Target, small ribosomal subunit protein bS6 from Spirochaetales: MRKYEFMVVFNTNEDKYNAGLESVKKILSDAGVVVEEEKPYGDRDLCYEIKKEKKGRYILFNIQAAPEKIIEIDRLVKLNTNVLTFMFVRVEK

Starting binder, a nanobody numbered sequentially along its chain: QVQLQESGGGLVQTGGSLRLSCKASGRTFRIKAMAWSRQAPGKQREFVASIEWSGGRTYYSGSVKGRFTVSRDNAKETVYLQMNDLKPEDSAVYYCAASRFATASSDDDFYDYWGRGTQVTVSS

The site spans the target's strands and an adjoining loop, L46 to Y48. It offers hydrophobic side chains, including M7, V9, M87 and V89, alongside the tyrosines Y41 and Y58 and the charged E5 and R44. The binder meets it mainly through CDR3. All structures and binding effects here are model predictions, not experimental findings. Each variant is compared with its parent, the best design up to that point.

## Variant 1: position 103

The swap is T to I at position 103 in CDR3, where threonine's backbone hydrogen-bonds to target Y58. It makes for a better predicted binder and is carried forward. Isoleucine keeps the bond and packs against target V9, Y58, T85 and F86, while binder A104 gains a backbone bond to Y58. Trading a hydroxyl for more hydrocarbon probably suits this largely nonpolar patch.

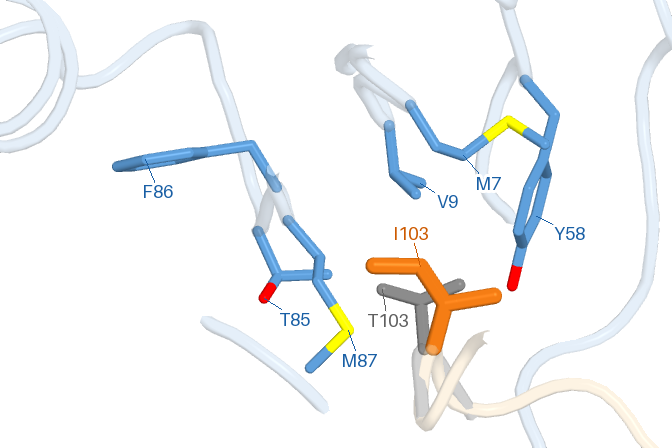
T to I at position 103 near target V9, Y58, T85 and F86, with the old side chain gray, the new one orange and target residues blue. Throughout, dashed lines are the polar contacts of just the one model drawn; a bond that most other predictions lack is treated as absent in the text.

## Variant 2: position 110

F to V at position 110 replaces a CDR3 ring lying against target M7, Y41, R44 and Y58. Predicted affinity falls, and the parent stays. Valine reaches only R44, and binder I103 loses some of its contacts. CDR1 gains others, but these apparently cannot replace the ring's broad coverage.

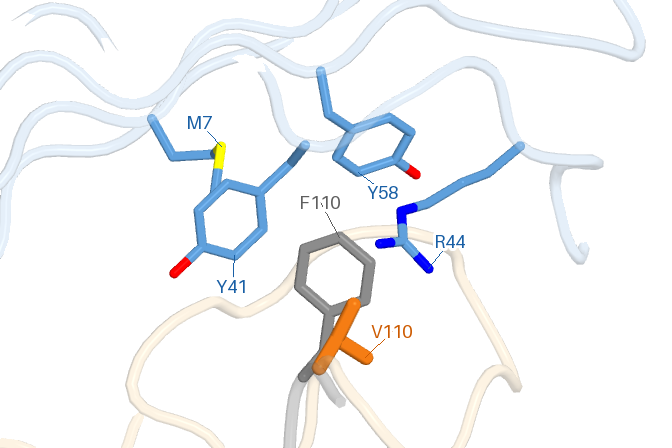
F to V at position 110, with target M7, Y41, R44 and Y58.

## Variant 3: positions 29 and 100

F to Y at position 29 in CDR1 comes with R to N at position 100 in CDR3. The phenylalanine touches target E92, and the arginine forms a salt bridge with target E5. The prediction is much worse, and both swaps are dropped. No reliable complex emerges. Losing the charge pair could matter, but neither swap is tested alone.

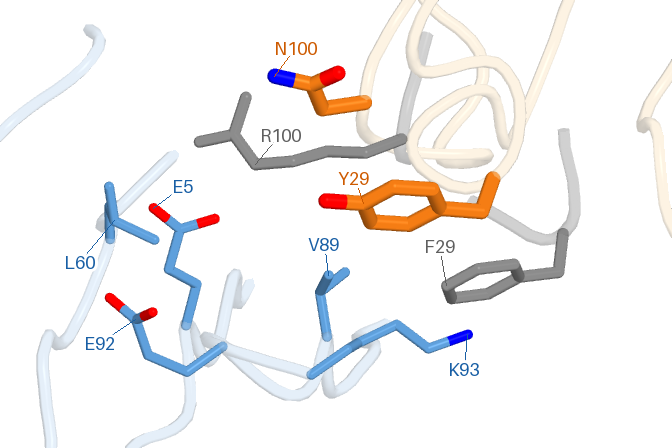
F to Y at position 29 and R to N at position 100, with target E5, V89 and E92.

## Variant 4: positions 57 and 103

Here the swaps are R to L at position 57 in CDR2, which rests on target Y48, and I to M at position 103, on the patch around target V9. Together they likely disfavor complex formation and are not kept. Leucine finds no lasting contact, while methionine trades packing on V9 and Y58 for target M7 and M87. Binder A104 and S105 also lose Y58. Either swap could be responsible.

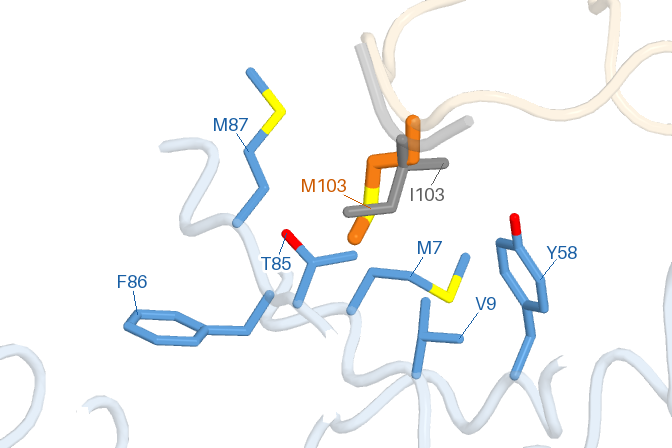
I to M at position 103, with target M7, V9, Y58 and M87.

## Variant 5: positions 104 and 106

A to P at position 104 accompanies S to N at position 106, both in CDR3. The alanine touches target Y48 and bonds through its backbone to target C47 and Y58; the serine only grazes C47. The modelled interface is poorer, so the parent stands. Proline keeps those contacts and adds target L46 and I50, and asparagine remains peripheral. However, binder I103 loses its Y58 bond and T85 contact, suggesting that the pair disturbs the loop's fit.

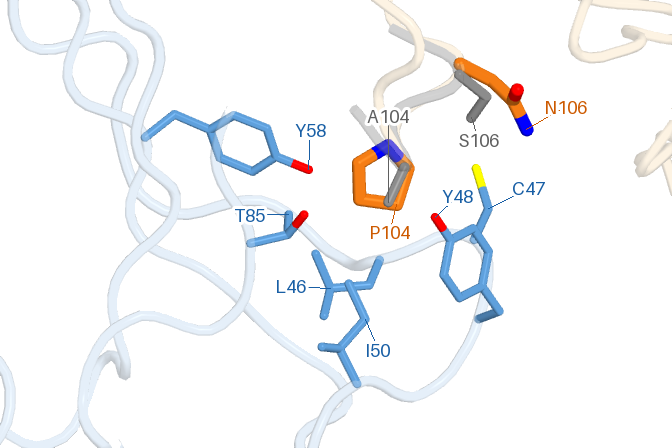
A to P at position 104 and S to N at position 106, with target L46, C47, Y48 and Y58.

## Variant 6: positions 103 and 107

I to V at position 103 shortens the side chain against target V9 and F86, and D to F at position 107 replaces CDR3's aspartate paired with target R44. The predicted effect is strongly destabilizing, and neither is retained. Valine gains target M7 but misses V9 and F86; phenylalanine lies against R44 without complementing its charge. Both losses may contribute.

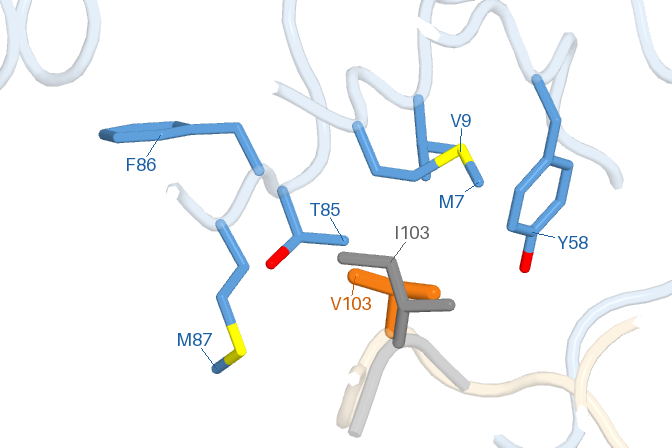
I to V at position 103, with target M7, V9, Y58 and F86.

## Variant 7: position 55

G to D at position 55 alters a CDR2 residue with no consistent target contact. This makes for a worse predicted binder, and the parent remains. Aspartate finds no partner either. Binder F110 loses target M7 while other contacts appear, leaving the cause unclear.

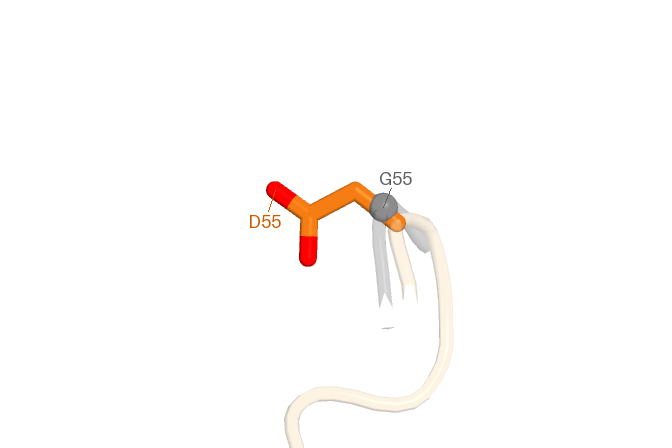
G to D at position 55, with no target residue near enough to draw.

## Variant 8: position 101

F to L at position 101 replaces a CDR3 ring touching target E5, M7, M87 and V89. Predicted affinity rises, and this becomes the parent. The binder shifts, placing leucine against target M7 and Y41. Binder K32 takes over the E5 salt bridge from R100 and touches V89, while framework F47 meets target C47. The smaller side chain may permit a better overall seating, despite having fewer partners itself.

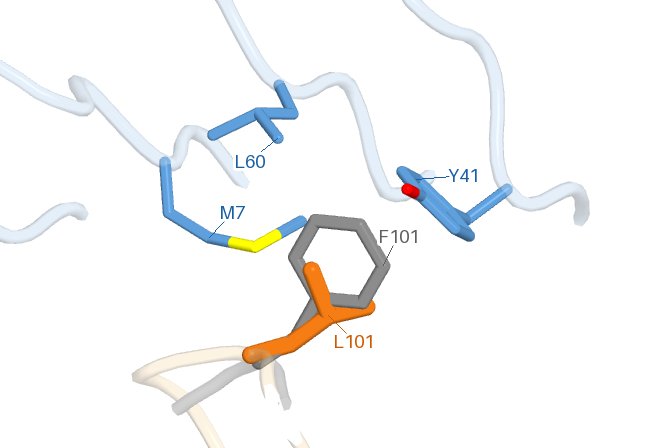
F to L at position 101, with the old binder laid onto the new pose beside target M7, Y41 and L60.

## Variant 9: position 104

A to G at position 104 removes the methyl from a residue whose backbone bonds to target Y58. The modelled result is far worse, so alanine stays. The bond survives, though binder S54 loses target M87. Contacts explain little here; glycine's flexibility may make the loop costlier to order.

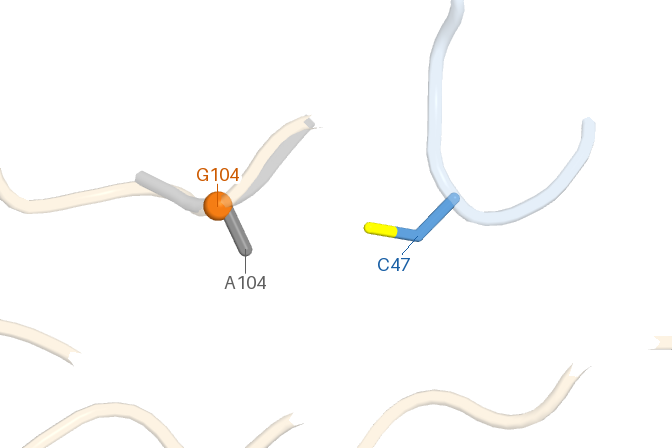
A to G at position 104, with target C47.

## Variant 10: positions 102 and 103

A to L at position 102 joins I to L at position 103 in CDR3. The alanine touches target M87, and the isoleucine now covers target M7, V9, Y58 and T85 to M87. The pair likely disfavors binding strongly and is discarded. Binder L102 adds target E5, M7 and V89, but L103 gives up V9 and Y58, and binder K32, S54 and R57 each lose a contact. Crowding and poorer shape fit are both plausible.

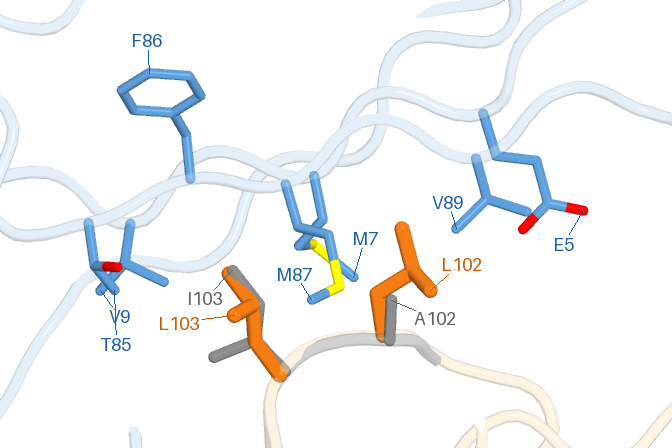
A to L at position 102 and I to L at position 103, with target M7, V9, M87 and V89.

## Variant 11: position 59

Y to E at position 59 replaces a CDR2 ring resting on target C47 and Y48. The predicted interface is much poorer, and tyrosine is kept. The model cannot place the variant with confidence. A carboxylate is probably a poor substitute for an aromatic face against this uncharged pair.

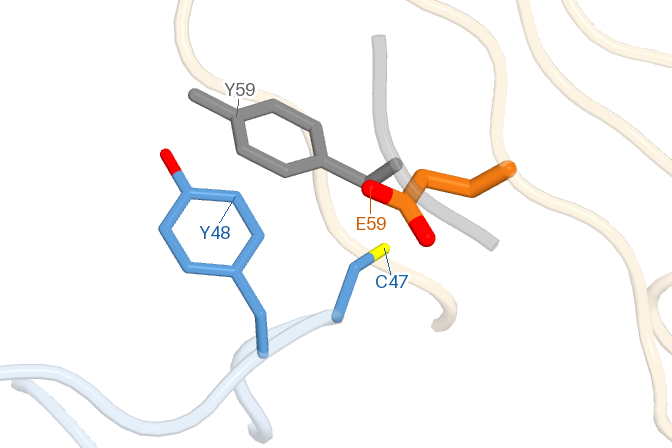
Y to E at position 59, with target C47 and Y48.

## Variant 12: position 109

D to W at position 109 changes a CDR3 residue salt-bridged to target R44. The computed verdict is strongly destabilizing, leaving the parent in place. No dependable binding arrangement is found. Lost charge pairing, added bulk or both could account for it.

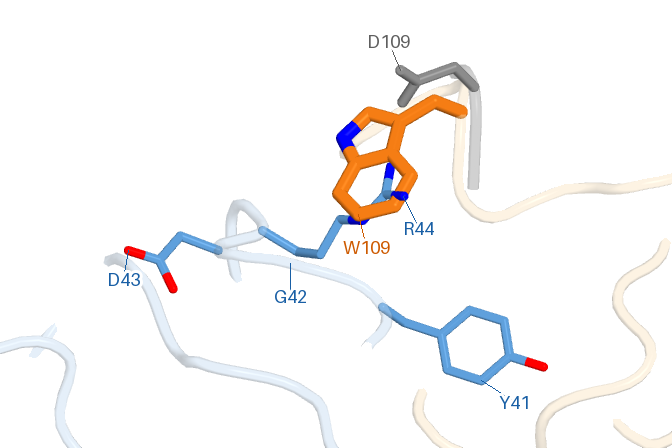
D to W at position 109, laid onto the parent's pose near target Y41, D43 and R44.

## Variant 13: position 102

A to L at position 102, where alanine touches target M87, now appears alone. It makes for a far worse predicted binder and is set aside. Leucine again spreads across target E5, M7, M87 and V89, and binder K32 loses V89. This swap suffices for a large loss without any change at 103, probably because the space is too tight.

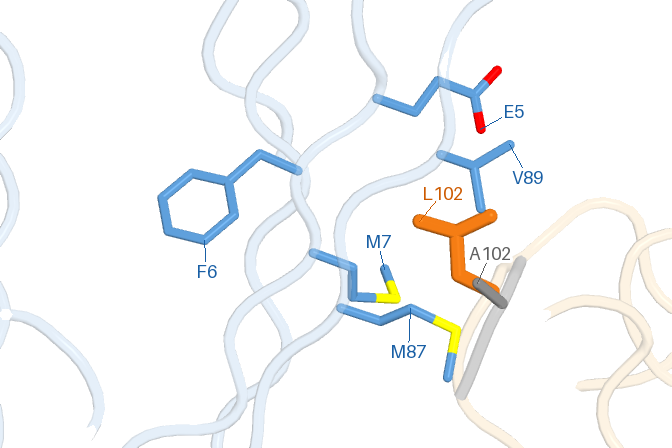
A to L at position 102, with target E5, M7, M87 and V89.

## Variant 14: position 106

S to T at position 106 alters a residue that now hydrogen-bonds to the backbones of target D45 and L46. Predicted affinity stays about where it was, and serine remains. Threonine keeps the D45 bond and exchanges the L46 bond for packing on target C47, seemingly an even trade.

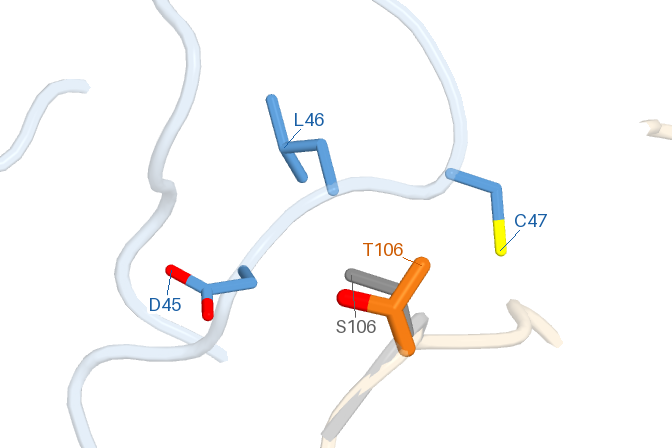
S to T at position 106, with target D45, L46 and C47.

## Variant 15: position 50

S to I at position 50 enlarges a CDR2 residue that just brushes target C47. The prediction is worse, and the parent holds. Isoleucine comes into no closer contact, while binder F47 loses target C47 and binder K32 loses its E5 bridge. The added bulk may unsettle its neighbors.

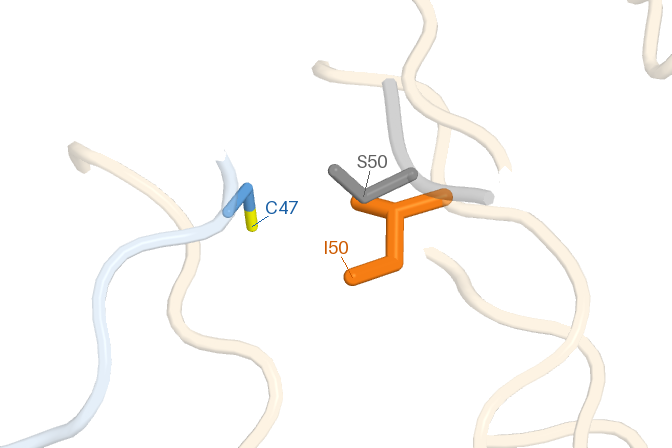
S to I at position 50, with target C47.

## Variant 16: positions 53 and 55

W to R at position 53 is paired with G to D at position 55, two CDR2 residues without steady target contacts. Together they likely favor complex formation, and both are kept. Arginine still has no regular partner, but aspartate now lies against target M87. Binder E52 and R57 join it as S54 and A102 withdraw, and R57 bonds to the backbone of target F86. CDR2 seems to settle differently. Since aspartate alone fared worse in an earlier parent, its benefit, if any, may depend on the new pose or the arginine.

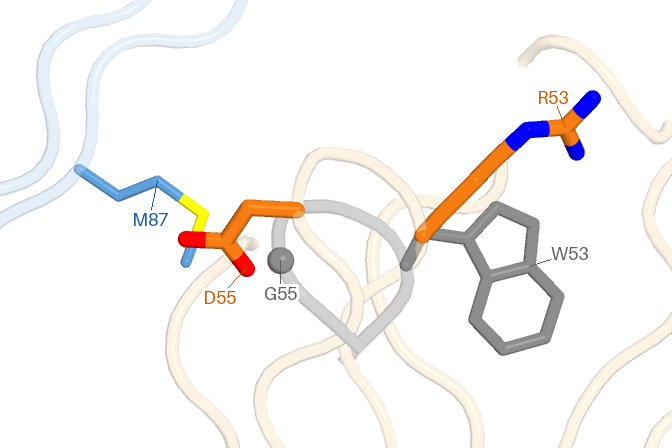
W to R at position 53 and G to D at position 55, with target M87.

## What the target wants

The best design carries R53, D55, L101 and I103, and is predicted to bind far better than the start, with a confidently modelled interface: QVQLQESGGGLVQTGGSLRLSCKASGRTFRIKAMAWSRQAPGKQREFVASIERSDGRTYYSGSVKGRFTVSRDNAKETVYLQMNDLKPEDSAVYYCAASRLAIASSDDDFYDYWGRGTQVTVSS

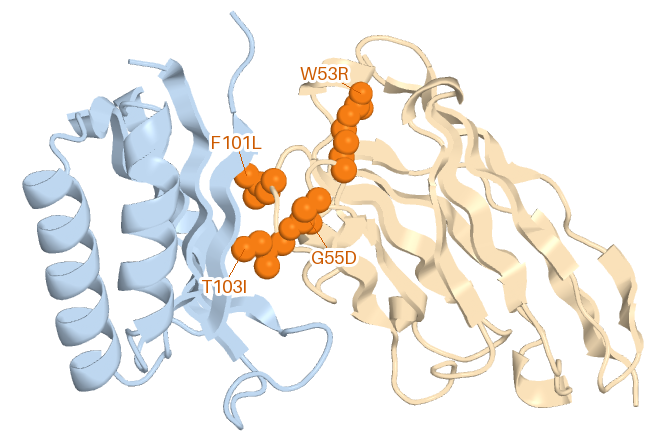
The final complex, with the target pale blue, the binder pale orange and side chains that differ from the start as orange spheres.

The predictions favor a well-fitted hydrophobic center in CDR3: isoleucine at 103 on the target patch around V9 and Y58, leucine at 101 against target M7 and Y41, and phenylalanine at 110 against target R44 and Y58. Alanine suits 102 and 104, and serine or threonine serves at 106.

Around this center, they favor tyrosine at 59 on target C47 and Y48, and complementary charges: binder D109, and probably D107, facing target R44, with K32 facing target E5. Binder R53 and D55 are supported only as a pair.

The models argue against bulk at 50 or 102, glycine at 104, and giving up the rings at 59 and 110 or the acid at 109. A side chain that touches more of this target can still weaken predicted binding, apparently by displacing its neighbors.